User: The target is a lipoprotein from Pseudonocardiaceae, possibly just one domain of it: MAATVALVLAGAPAATAAPESVTKELHIEYGASVFHGTVTFSNRTVTIDGTLHAVGCRFIWGDSYAKSNYLGSGSSKQHCNKNHPIHVPVPADVAGGATLLKVFLDAPGAGQGHTEKWVYRDF

The starting design is this minibinder: QYNARLDPEGKTITVAQGDDGKPTPSLRVSYKDKDALLKIAKEMFGADSFADISQEQLIELAKKVLELLKQN

In silico complex, binder last:
């Protein structure tokens, strides 16, 4: 009867295996504007790092999710007609952190255009 | 400086402080539906569509929605 070994293996190793952080590459183009950098999924935060080449006024925005549950948002400052470093921490304050970040290269305004990319921690 | 986004369904506004390097609290408000939110924007700014709403106006609209929700 091997019941004891199966229970321990199913419970203990999987519960402690979460990685400290996961980094994904990110490239977004919106017209002549370009963002190039990374998204790092950490414990309770997701961070966007990189460089924004802004043609017009643009900002970088992130919405974090644990599966389908919205966790928080973060934004860069607006940058106009320049290259500028971007470092945007986005809250993800739940156990295990976010599994998805929706990243936007935005023009300011409610109906203004953008490009949206979805970045998944696990694939 | 604050930035704002309107969701694709046209009823949820999220406002975040633009800060290259500091996490800041965000405000997220939802109002009934797209037509109801646009009606408020028409009353406040004379806008006929969200395409006519500047970022500053979108932030003011979010504040108004928050005010309305607090009155309930």
């Amino acid at each position: 009867m091997a019941a004891t070994v199966a229970l321990v293996l199913a419970g203990a190793p999987a519960a402690t295996a979460a990685p400290e952080s996961v980094t994904k590459e990110l490239h977004i183009e919106y017209g002549a504007s370009v963002f190039h950098g990374t998204v790092t999924f950490s414990n309770r935060t997701v961070t966007i790092d990189g460089t924004l080449h802004a043609v017009g006024c643009r900002f970088i925005w992130g919405d974090s999710y644990a599966k389908s549950n919205y966790l928080g948002s973060g934004s860069s400052k607006q940058h106009c007609n320049k290259n500028h470093p971007i470092h945007v921490p986005v809250p993800a304050d739940v156990a295990g952190g976010a599994t998805l970040l929706k990243v936007f290269l935005d023009a300011p305004g409610a109906g203004q255009g953008h490009t949206e990319k979805w970045v998944y921690r696990d694939f | 400086q604050y930035n704002a986004r309107l969701d694709p369904e046209g009823k949820t506004i999220t406002v975040a402080q633009g800060d290259d390097g500091k996490p800041t609290p965000s405000l997220r408000v939802s109002y009934k539906d797209k037509d109801a939110l646009l009606k408020i924007a028409k009353e406040m700014f004379g806008a006929d569509s969200f395409a006519d709403i500047s970022q500053e106006q979108l932030i003011e609209l979010a504040k108004k929605v928050l005010e309305l929700l607090k009155q309930n």

How does it sit?

Advisor: The binder's strand residues N3, R5, T14 and A16 gather around target W61, and R5 also forms a salt bridge with target D106. Binder F50, I53, Q55 and L58 meet the target loop running from P108 to G111. Elsewhere, binder P23 rests on target P89, and binder R28 on target Y70. All structures and binding changes here are computational predictions, unconfirmed by measurement.

User: What happens with R to P at position 5 and I to Q at position 53?

Advisor: The pair is predicted to be severely damaging. No reliable bound arrangement emerges. Proline cannot reproduce R5's salt bridge and fits strands poorly, while glutamine puts a polar group beside target A110. Either edit could be responsible.

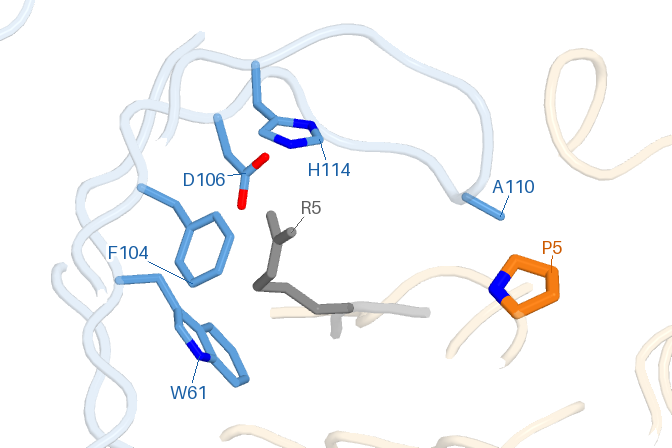
R to P at position 5, overlaid on the parent's pose, with the old side chain gray, the new one orange, and target residues including W61, F104 and D106 blue. Only one of the repeated predictions is pictured each time, with dashes for its possible hydrogen bonds; the description keeps to bonds found in a majority of the models.

User: And I to S at position 53?

Advisor: This is predicted to be damaging. The loop keeps its backbone hydrogen bond to target A110 but loses the side-chain contact, probably because serine is too small and polar to cover the alanine.

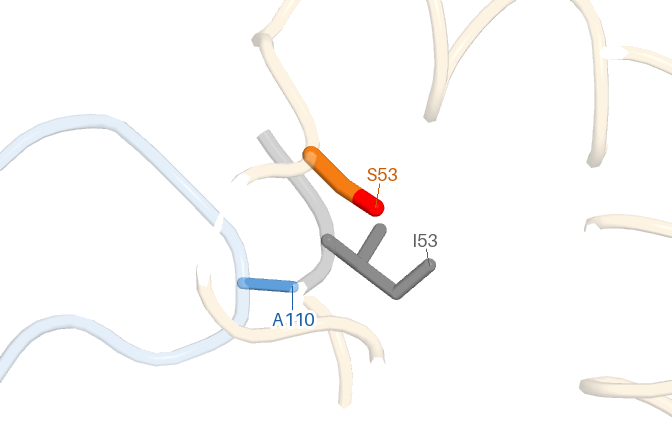
I to S at position 53, beside target A110.

User: What about P to D at position 8 with I to V at position 53?

Advisor: Together they are predicted to be advantageous, and this variant becomes the parent. Valine keeps both the hydrogen bond and the nonpolar contact with target A110, which binder F50 now also leans against. Loop residue P8 has no lasting contact, whereas D8 lies near the like charge of target E116, hardly an obvious benefit. Neither edit can be credited alone.

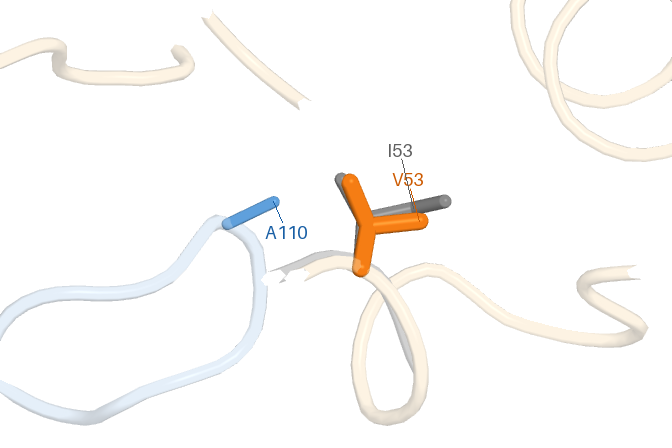
I to V at position 53, beside target A110.

User: How does K to N at position 22 fare?

Advisor: It is predicted to be tolerated, with no real change, so the parent stays. Both loop side chains only graze target P89, although binder L6 loses its contact with target A110.

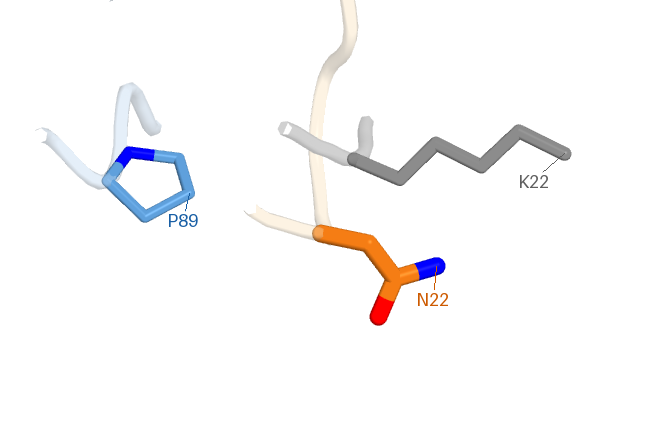
K to N at position 22, near target P89.

User: What about F to Y at position 50 and L to Y at position 58?

Advisor: That combination is predicted to be severely damaging. Y58, in a helix, still meets target A110, but Y50 only brushes it and loses the backbone hydrogen bond to target G111. Binder N3 also leaves target F59, despite new contacts around target S73. The larger, more polar side chains may fit this loop poorly.

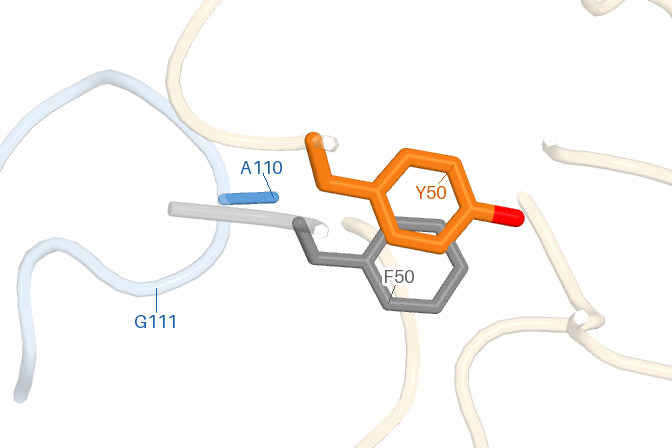
F to Y at position 50, with target A110 and G111.

User: And G to A at position 18?

Advisor: The edit is predicted to be advantageous and is carried into the parent. Glycine skims target S75 through K77, whereas alanine settles against K77. Binder A16 gains target S73 and G74, and binder R28 forms a salt bridge with target D63, though binder D20 loses its contacts. The methyl group may both add packing and steady the loop.

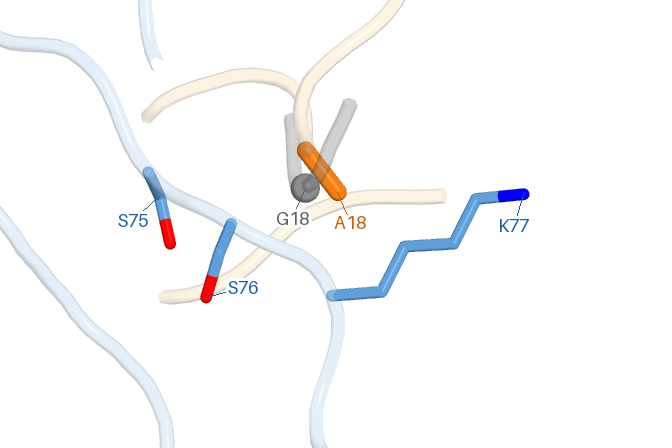
G to A at position 18, alongside target S75, S76 and K77.

User: What does D to E at position 20 do?

Advisor: It is predicted to be tolerated, without gain, and is not kept. In this parent, loop residue D20 has no persistent partner, and the longer glutamate only just reaches target H87 and P89.

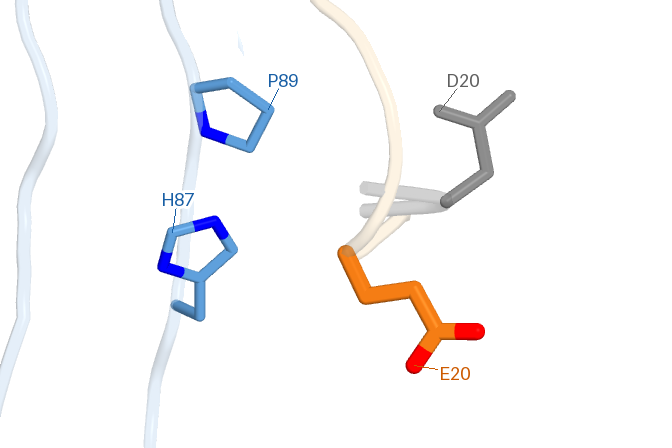
D to E at position 20, near target H87 and P89, with the parent overlaid on the variant's pose.

User: And R to Y at position 5?

Advisor: This one is predicted to be severely damaging, with no dependable placement of the binder. Arginine lies along target F59, W61 and F104 and pairs its charge with D106. A rigid, neutral ring presumably cannot do both jobs.

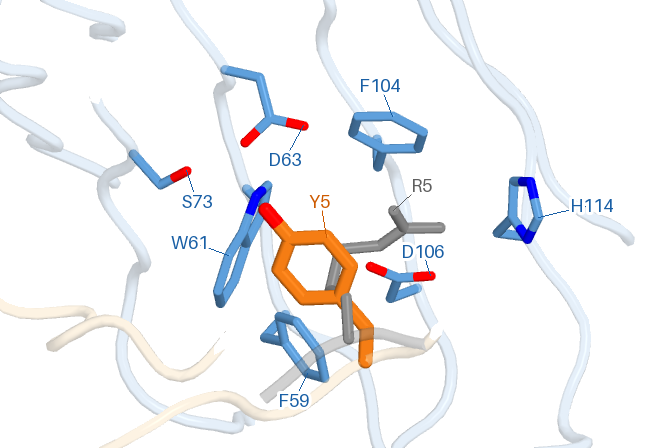
R to Y at position 5, overlaid on the parent's pose, among target residues including W61, F104 and D106.

User: How about P to W at position 23?

Advisor: Tryptophan is predicted to be damaging. Proline nestles against target P89 and P91, while the larger ring gives up P89 and reaches toward D93. Binder A16 also loses target G74. Proline's compact shape may suit this loop better.

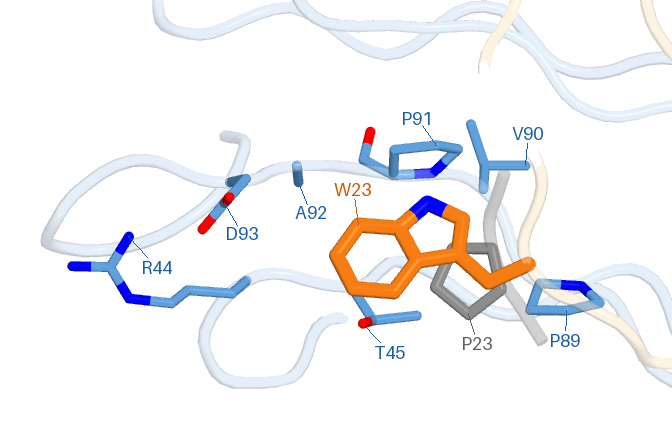
P to W at position 23, with target residues including P89, P91 and D93.

User: What about D to Y at position 8 with F to L at position 50?

Advisor: The variant is predicted to be severely damaging. Y8 removes the like-charge pairing with target E116 but finds no partner, and L50 loses target A110 and G111. The binder shifts, making new contacts but pulling its N3 off target F59 and W61. Losing the phenyl ring is a plausible cause, though it is not isolated.

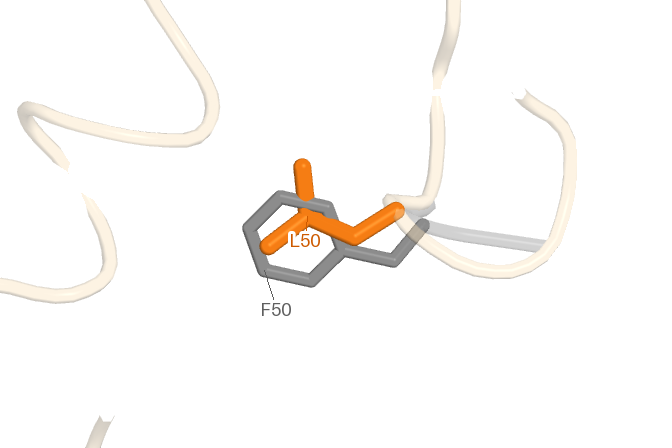
F to L at position 50, with the parent overlaid on the variant's pose.

User: And Q to E at position 17 with L to M at position 58?

Advisor: These are predicted to be tolerated, leaving the parent in place. Strand position 17 hardly meets target S75 either way. Methionine, flexible and nonpolar, preserves leucine's contact with target A110 and adds G109, without evident benefit.

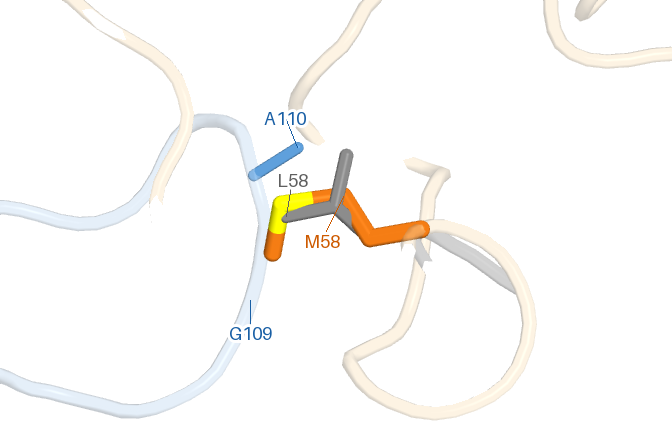
L to M at position 58, beside target G109 and A110.

User: What about S to T at position 54?

Advisor: It is predicted to be tolerated, making no real difference, and is not adopted. Either small hydroxyl side chain sits in a loop with only glancing contact to target G109.

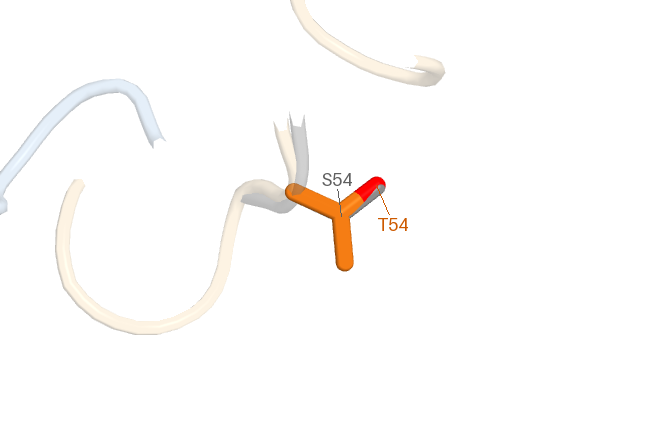
S to T at position 54, with no target residue close enough to draw.

User: And R to Y at position 28?

Advisor: The edit is predicted to be damaging. Tyrosine keeps this strand position against target Y70 but cannot form the salt bridge with target D63, which suggests that the charge matters.

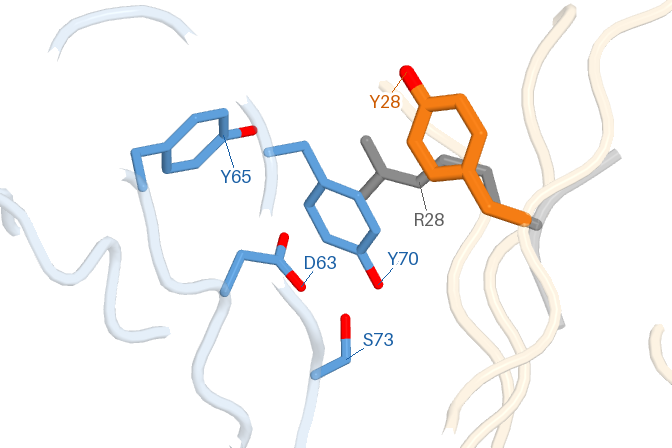
R to Y at position 28, with target D63, Y65, Y70 and S73.

User: What comes of N to R at position 3 and Q to F at position 55?

Advisor: Together they are predicted to be damaging. N3 touches target F59 and W61 and hydrogen-bonds to S75 and the S76 backbone, whereas arginine merely lies against S75. In the helix, F55 loses glutamine's contact with target P108 and its hydrogen bond to the G109 backbone. Both edits remove amides, so either may contribute.

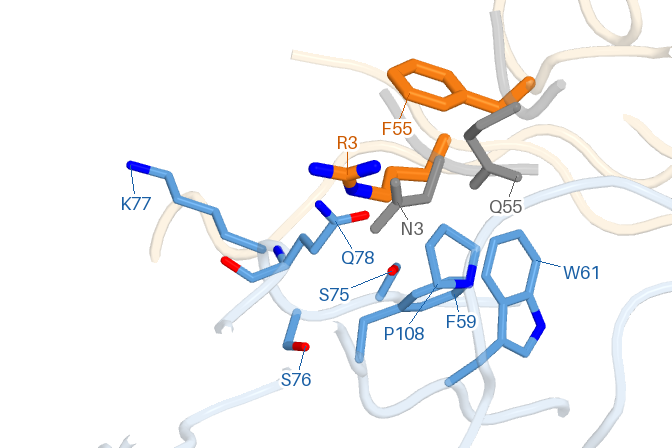
N to R at position 3 and Q to F at position 55, with target residues including W61, S75 and P108.

User: How about A to L at position 4 with R to F at position 5?

Advisor: This pair is predicted to be severely damaging, and no trustworthy complex results. A4 has only marginal contact with target F59 and W61. Phenylalanine, like tyrosine, lacks the charge for target D106, which could suffice as an explanation, though leucine may add to the harm.

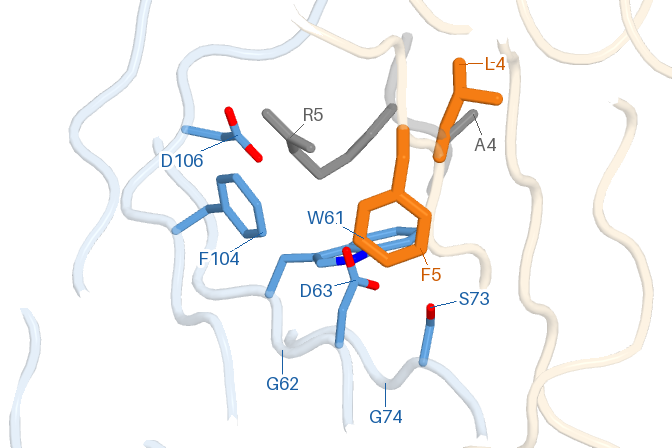
A to L at position 4 and R to F at position 5, overlaid on the parent's pose near target W61, F104 and D106.

User: And L to M at position 6 with L to W at position 58?

Advisor: They are predicted to be severely damaging. Strand position 6 slips almost off target A110. W58 still touches it, but binder F50 loses its hydrogen bond to target G111, and binder Q55 leaves target P108. The bulky ring may displace its neighbors, although methionine's share is unknown.

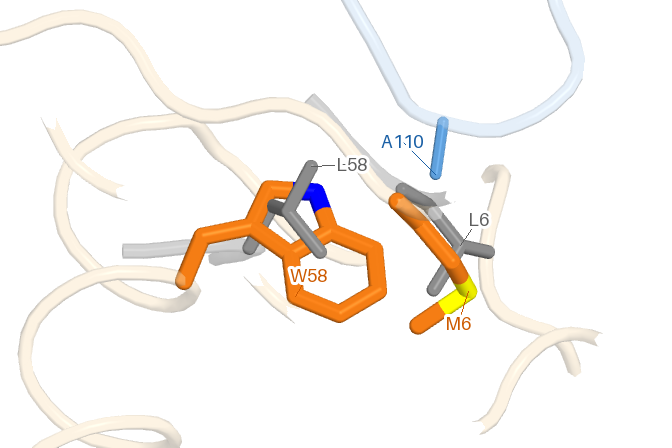
L to M at position 6 and L to W at position 58, around target A110.

User: What about R to K at position 5?

Advisor: Lysine is predicted to be tolerated, though it does not replace the parent. It retains target W61, F104 and the D106 salt bridge. Target F59 loses binder positions 3 and 5 but gains binder Q55. A long, positive side chain appears to be what counts.

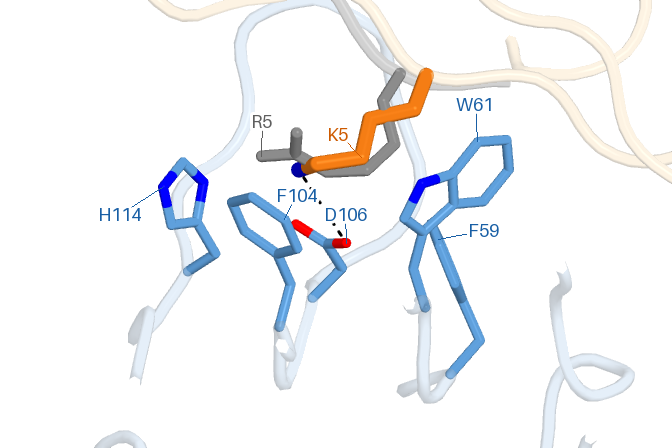
R to K at position 5, with target residues including W61, F104 and D106.

User: And A to M at position 16 with A to Q at position 51?

Advisor: The combination is predicted to be damaging. M16 keeps alanine's contacts and adds target S75, while loop position 51 goes from grazing target Q112 to a backbone hydrogen bond with it. However, binder S26 loses its hydrogen bond to target Y70, and binder R28 its salt bridge. Methionine may prop that edge away, but the edits are not separated.

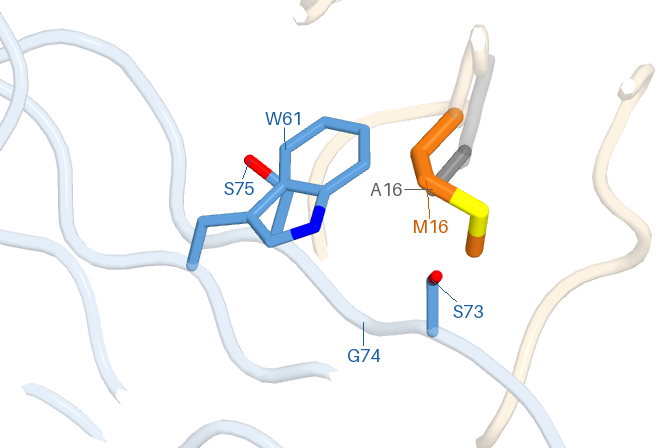
A to M at position 16, with target W61, S73, G74 and S75.

User: Which design comes out best?

Advisor: The one carrying P to D at position 8, G to A at position 18 and I to V at position 53. It is predicted to be far better than the start, with a confidently modelled interface.

Its sequence is: QYNARLDDEGKTITVAQADDGKPTPSLRVSYKDKDALLKIAKEMFGADSFADVSQEQLIELAKKVLELLKQN

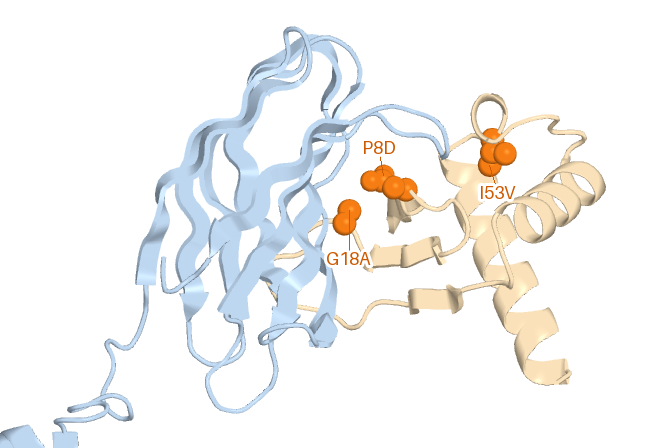
The final complex, with the target pale blue, the binder pale orange and the changed side chains as orange spheres.

User: What does this target want from a binder?

Advisor: The predictions favor arginine or lysine at binder position 5, crossing target W61 and F104 to reach D106, and arginine at 28 for target D63. They favor nonpolar cover for target A110: leucine at 6, phenylalanine at 50, valine or isoleucine at 53, and leucine or methionine at 58. Compact residues suit the rest, with alanine at 16 and 18 and proline at 23, alongside hydrogen-bonding amides at 3 and 55. Positions 17, 20, 22 and 54 accept the modest changes tried.

They disfavor neutral rings at 5 or 28, serine at 53 and tryptophan at 23. Replacing F50 or putting an aromatic at 58 also looks risky, though that evidence, like the preferences at 3, 6, 16 and 55, comes only from paired edits.